Student: An arginine stands out among the small and greasy side chains on one helical face of our target, the probable transcription termination protein NusA from Methanobacteriales. How does the binder meet that face?

The target sequence: MSIKFNSNEIRYIALFESMTGAMVKDCLVDEDHSKVTYVVKNGDMGLAIGKGGSTVNKVKRAVDKGVEIVEHSDDPTVFIKNLLAPAQLKSIKVLKKESGETIATVTADNTNKRIAIGKDGVNIERAKLLANRQHNISNIILK

The starting binder, a 64-residue miniprotein: MDEYIKKFKEKTKEYLKKEGFGNEESKNKFLDELIEDNKDLSFEDQKKLLKVAFRFFWEEKEKQ

Structure prediction before any mutation:
């Protein structure tokens, strides 16, 4: 499923790519928490962050929101791991159900579940949205 | 694509004559409207137009 961006999202993406040289695969704007998450092409994290964080700091000054950067992967397991960093996960299982729906089941101890969920559930909700948009994953279940 | 870039540059130039620099909210509204006017283009082409506009803004500001 191709992702359709509105004009606001396209503006955030174009600005980021102009400043960093990194290719953006997806962009999630969270108005409620004043954050924007950039999903960058695999291998472009160095361009996005820059030496000593110099590039990402320029981006942070240019946008009106907190900036988060996640590395894309064509492997849904690796992508979910990247989305839930720095949580340490025991396993990730991606299962396509009879309905055609794809579900990810993630196993972690209680400490790492809390890290993966994030404050007010913000991180797991971000991860669910991006995993859906990039890999058609309908839900992420933490066990 | 060259015709879209030319029109985009012309509109950006007219915006700068009227509004100048220093109002990010106004600039963002202008850019959003410009993309809406070109929403039939692909995402990649819309992104190219915005990058042209950002470069144009930077170059015109250096002339100030």
């Amino acid at each position: 499923m191709s992702i359709k961006f509105n004009s606001n999202e396209i503006r955030y993406i174009a600005l980021f790519e102009s400043m960093t040289g990194a290719m953006v695969k997806d962009c999630l704007v969270d108005e409620d928490h004043s954050k924007v998450t950039y999903v960058v092409k695999n291998g472009d994290m160095g361009l996005a962050i820059g030496k000593g964080g110099s590039t990402v700091n320029k981006v942070k000054r240019a946008v009106d929101k907190g900036v988060e950067i996640v590395e894309h992967s064509d492997d849904p397991t690796v992508f979910i791991k990247n989305l839930l960093a720095p949580a340490q996960l025991k396993s990730i299982k991606v299962l396509k159900k009879e309905s055609g729906e794809t579900i990810a089941t993630v196993t972690a101890d209680n400490t790492n579940k809390r890290i993966a969920i994030g404050k007010d559930g913000v991180n797991i909700e971000r991860a669910k949205l991006l995993a859906n948009r990039q890999h058609n994953i309908s839900n992420i279940i933490l066990k | 694509m060259d015709e879209y870039i030319k029109k985009f540059k012309e509109k950006t130039k007219e915006y700068l004559k009227k509004e100048g620099f220093g109002n990010e909210e106004s600039k963002n509204k202008f850019l959003d409207e410009l993309i809406e006017d070109n929403k039939d283009l692909s995402f990649e082409d819309q992104k190219k137009l915005l990058k042209v506009a950002f470069r144009f803004f930077w170059e015109e500001k250096e002339k100030q």

Tutor: That arginine is the target's Arg11, and the binder's second helix meets it with Asn28, Leu31 and Asp32. The third helix lays Phe43, Leu50 and Phe54 along the target's Phe5, Ile10, Ile13, Ala14 and Leu15, while its Lys47 and Lys51 pair with the target's Glu17. Every structure and outcome here is a computed prediction, untested by experiment. Each replacement is made in the binder and judged against the baseline, the best design so far.

Student: What happens with Leu50Phe, in the third helix?

Tutor: It scores far below the baseline. Leu50 sits in the middle of the interface, against the target's Ile10, Arg11 and Ala14, and with phenylalanine the binder can no longer be placed reliably. Both side chains are hydrophobic, so the likely trouble is fitting a larger, rigid ring into that space.

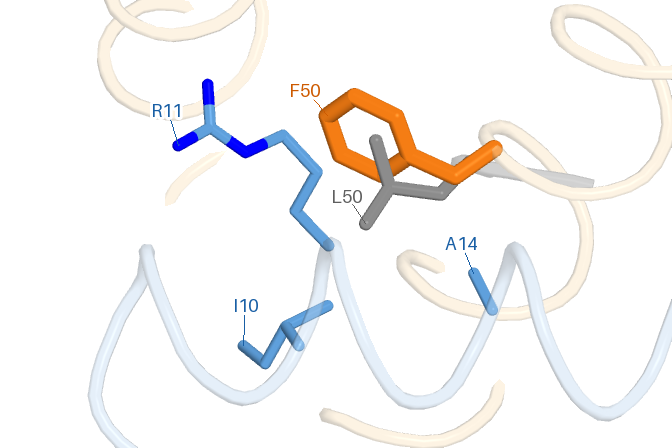
Leu50Phe beside the target's Ile10, Arg11 and Ala14, with the old side chain gray, the new one orange and target residues blue. These views use one predicted model apiece and draw its polar contacts as dashes; the text follows the consensus of the predictions, so the two can differ.

Student: And Lys47Tyr, a turn earlier?

Tutor: This design is expected to be a much weaker binder. Lys47 touches the target's Ala14 and Glu17 and forms a salt bridge with the latter. With tyrosine, the predicted arrangement becomes uncertain. Losing the positive charge is a plausible cause, though the ring's bulk may also matter.

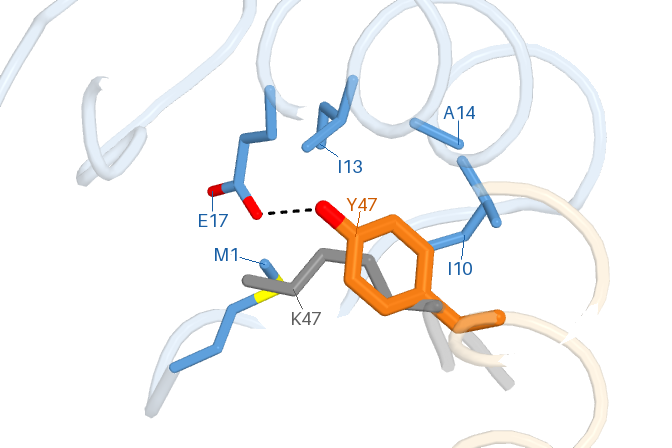
Lys47Tyr with the target's Ile10, Ile13, Ala14 and Glu17.

Student: How about Phe57Met, further along that helix?

Tutor: It outperforms the baseline in silico by a wide margin and is carried forward. Neither side chain keeps a steady hold on the target, and the only gain is that the binder's Asp32 now rests against the target's Arg11. Flexible methionine might let the helices settle differently, but the contacts don't explain so large a change.

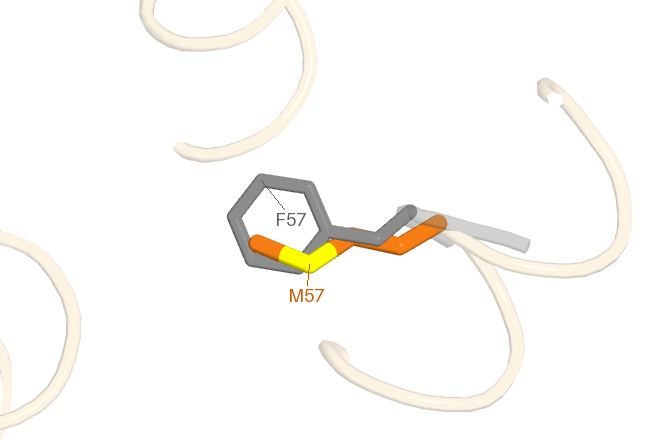
Phe57Met, with no target residue near enough to draw.

Student: What does Leu31Glu do in the second helix?

Tutor: The design scores far below the baseline. Leu31 lies against the target's Arg11, and glutamate leaves no dependable binding geometry. An acid beside an arginine sounds attractive, but arginine also has a hydrocarbon stem, which leucine may be covering. Leucine could be supporting the binder's own core too.

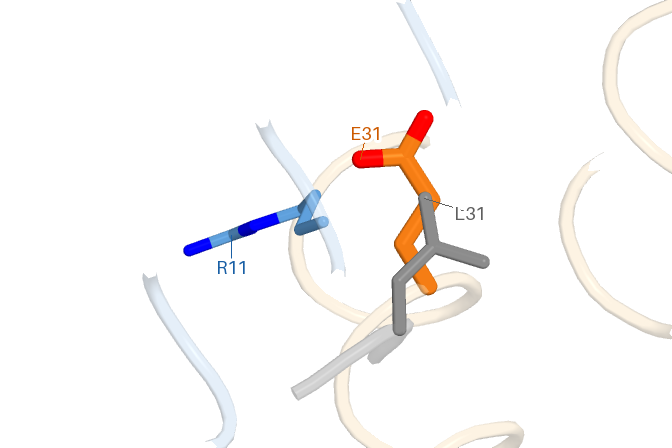
Leu31Glu next to the target's Arg11.

Student: What about Phe43Arg, early in the third helix?

Tutor: It underperforms in silico. Phe43 covers the target's Phe5, Ile10 and Ile13. Arginine keeps Ile10, reaches Asn6 and hydrogen-bonds to the backbone of Phe5, but gives up the packing against Phe5 and Ile13. The binder's Glu36 and Gln46 also lose touch with the target's Ser7 and Ile10, respectively. A hydrogen bond seems poor payment for putting a charge on this greasy patch.

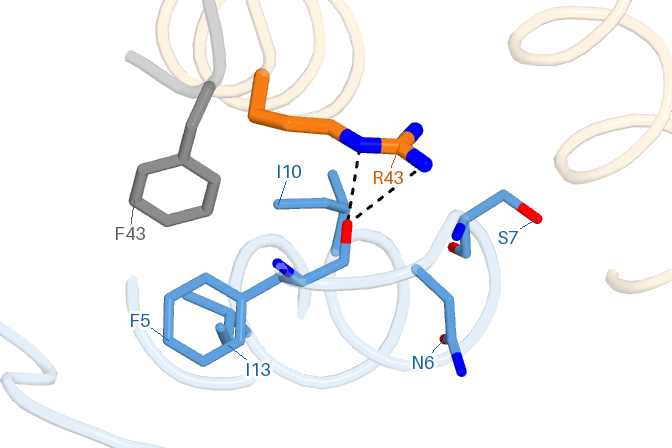
Phe43Arg among the target's Phe5, Asn6, Ser7, Ile10 and Ile13.

Student: Does Phe54Tyr make a difference?

Tutor: It scores about level with the baseline, so Phe54 stays. Either ring lies against the target's Ala14 and Leu15, and the added hydroxyl appears to find room without contributing anything.

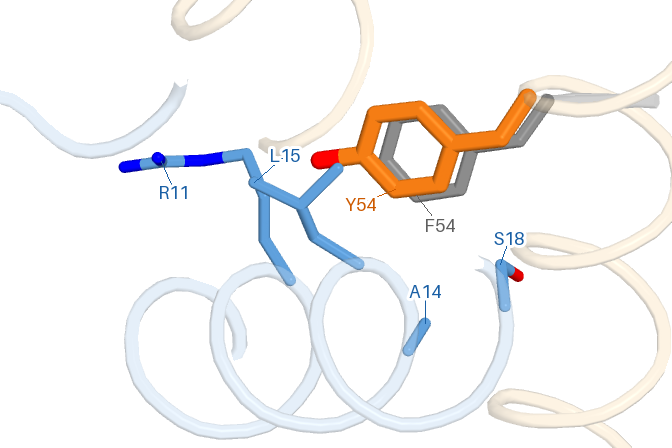
Phe54Tyr near the target's Arg11, Ala14, Leu15 and Ser18.

Student: Back in the second helix, how does Asp32Ile fare?

Tutor: It is expected to be a stronger binder and becomes the baseline. Asp32 has a salt bridge with the target's Arg11. Isoleucine gives that up and leans on the target's Asn8, while the binder's Ile35 gains contact with the target's Ile10. Exposed salt bridges often earn little because water competes for both partners, so the new packing may be worth more.

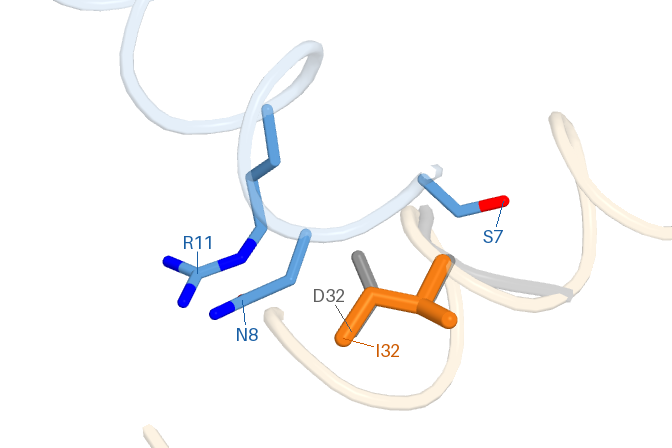
Asp32Ile with the target's Ser7, Asn8 and Arg11.

Student: Suppose Leu31Phe, Phe43Met and Lys51Glu come together?

Tutor: The combination underperforms badly in silico, and no trustworthy complex emerges. It disturbs the binder's Leu31 on the target's Arg11, its Phe43 on the hydrophobic patch, and its Lys51, which touches the target's Ala14 and bridges to Glu17. Charge repulsion is one suspect, but this design can't apportion the blame.

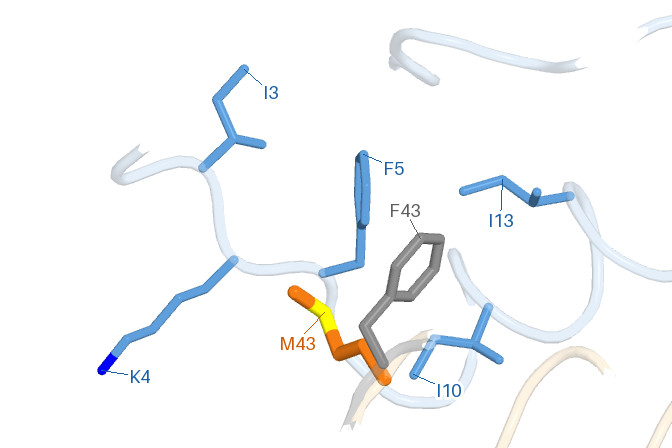
Phe43Met, one of the combined replacements, with the target's Ile3, Lys4, Phe5, Ile10 and Ile13.

Student: And Phe43Tyr by itself?

Tutor: That scores above the baseline and is kept. Tyrosine stays against the target's Phe5 and Ile10, though it lets go of Ile13. Unlike arginine, it preserves an aromatic ring on the patch. Its hydroxyl makes no evident hydrogen bond to the target, so the gain itself is unexplained.

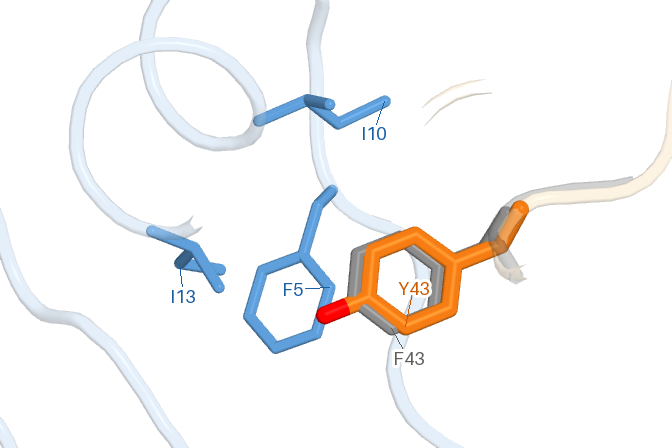
Phe43Tyr beside the target's Phe5, Ile10 and Ile13.

Student: What comes of Gln46Lys, Leu49Gly and Phe56Val, all in the third helix?

Tutor: Together they outperform the baseline in silico, and all are carried forward. Gln46 only grazes the target's Ile10, whereas lysine rests against it, presumably through its long carbon chain. Positions 49 and 56 have no consistent target contact before or after. They could still affect the fold, so no single replacement gets the credit.

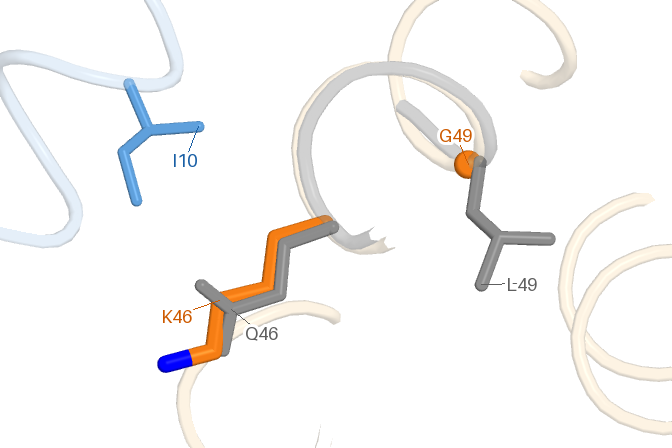
Gln46Lys and Leu49Gly with the target's Ile10.

Student: How does Glu36Leu turn out, in the second helix?

Tutor: A much weaker binder is expected. Glu36 touches the target's Ser7 and hydrogen-bonds to it. Leucine touches Ser7 and Ile10 but cannot make that bond. Meanwhile the binder's Asn28 loses its hydrogen bond to the target's Arg11, Leu31 leaves that arginine, and Ile32 leaves the target's Asn8. The new hydrophobic contact seems to come at the cost of the whole helix's seating.

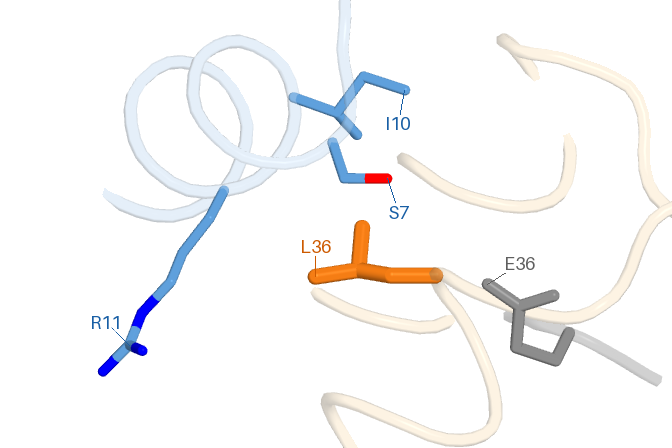
Glu36Leu with the target's Ser7, Ile10 and Arg11, the old binder laid onto the new pose.

Student: What if we shorten a side chain with Ile32Val?

Tutor: The design scores much the same as the baseline, and Ile32 remains. Valine contacts the target's Ser7 instead of Asn8. Either branched, nonpolar side chain apparently serves here.

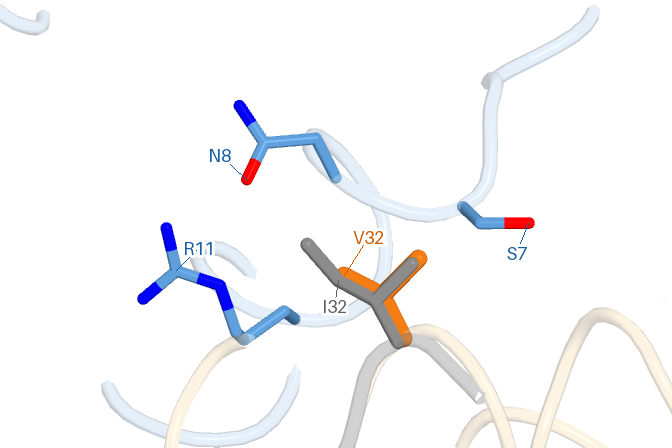
Ile32Val near the target's Ser7, Asn8 and Arg11.

Student: How does Phe54Tyr do on the present baseline?

Tutor: It neither outperforms nor underperforms in silico, so phenylalanine is retained. The ring still meets the target's Ala14 and Leu15, and now tyrosine hydrogen-bonds to the backbone of the target's Arg11. However, the binder's Glu36 loses its bond to the target's Ser7. The changes may cancel, or both may be minor.

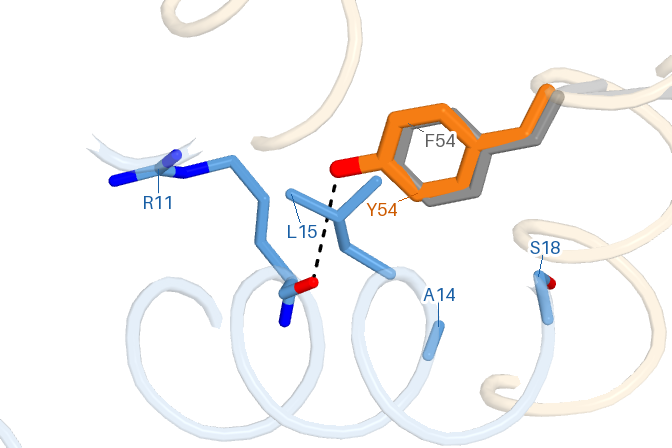
Phe54Tyr on this baseline, with the target's Arg11, Ala14, Leu15 and Ser18.

Student: What about reversing a charge with Lys47Glu?

Tutor: It scores far below the baseline. Where lysine touches the target's Ala14 and pairs with Glu17, glutamate would set acid against acid, and the prediction finds no convincing way to dock the binder. Since neutral tyrosine also does poorly here, losing the lysine probably matters even without repulsion.

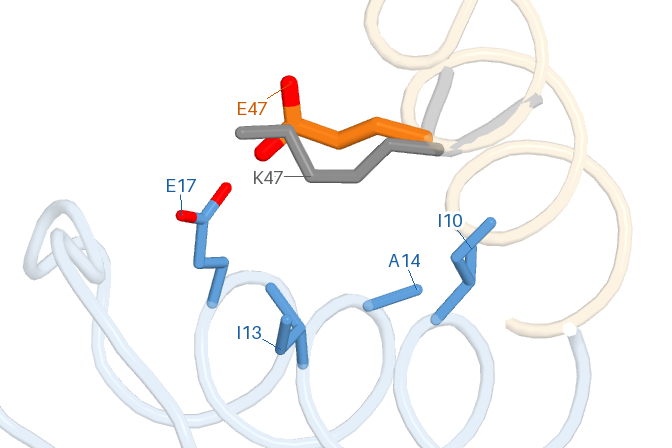
Lys47Glu laid onto the earlier design's pose, with the target's Ile10, Ile13, Ala14 and Glu17.

Student: And Lys51Glu on its own?

Tutor: This too is expected to be a far weaker binder. The contacts with the target's Ala14 and Glu17 disappear, salt bridge included, and glutamate finds no lasting partner. The binder shifts, and its Lys47 loses its packing against those same residues. Repulsion from Glu17 is the natural inference. This replacement could alone account for the earlier combination's poor showing, though that doesn't clear its companions.

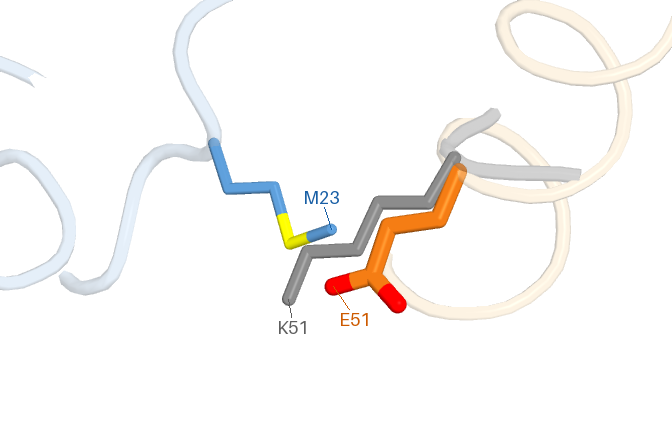
Lys51Glu near the target's Met23, the old binder laid onto the new pose.

Student: What happens with Tyr43Arg?

Tutor: It underperforms the baseline heavily in silico. Arginine keeps tyrosine's contacts with the target's Phe5 and Ile10 and adds a hydrogen bond to the backbone of the target's Ile3, while the binder's Glu36 loses its packing against the target's Ser7. The contacts hardly explain the size of the drop, but again a backbone bond seems no substitute for an aromatic ring.

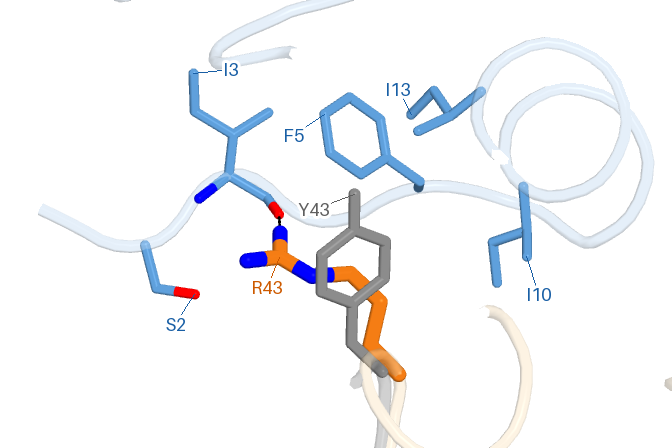
Tyr43Arg among the target's Ser2, Ile3, Phe5, Ile10 and Ile13.

Student: Which design comes out best overall?

Tutor: The one carrying Asp32Ile, Phe43Tyr, Gln46Lys, Leu49Gly, Phe56Val and Phe57Met. It scores far above the start, and its interface is predicted with confidence.

Its sequence is: MDEYIKKFKEKTKEYLKKEGFGNEESKNKFLIELIEDNKDLSYEDKKKGLKVAFRVMWEEKEKQ

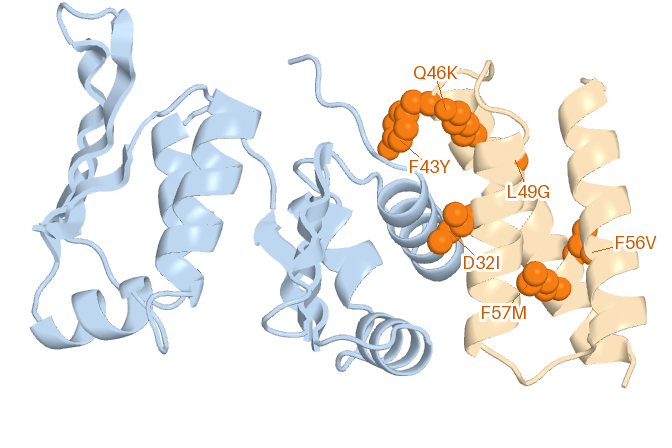
The final complex, with the target pale blue, the binder pale orange and side chains that differ from the start as orange spheres.

Student: So what does this target want from a binder?

Tutor: The predictions favor hydrophobic side chains along its helix, with polar partners at the edges. On the binder's third helix, that means an aromatic ring at 43, preferably tyrosine, over the target's Phe5 and Ile10; leucine at 50 against Ile10, Arg11 and Ala14; and phenylalanine or tyrosine at 54 over Ala14 and Leu15. Lysines at both 47 and 51 answer the target's Glu17. The binder's Lys46 adds contact with the target's Ile10, and its Trp58 with Ser18 and Met19, though neither contribution is isolated.

On the binder's second helix, they favor keeping Leu31 beside the target's Arg11, which Asn28 hydrogen-bonds, with isoleucine or valine at 32 and Glu36 facing the target's Ser7. Away from the interface, methionine is preferred to phenylalanine at 57. They disfavor acids at binder positions 31, 47 and 51, arginine at 43, tyrosine at 47, phenylalanine at 50 and leucine at 36.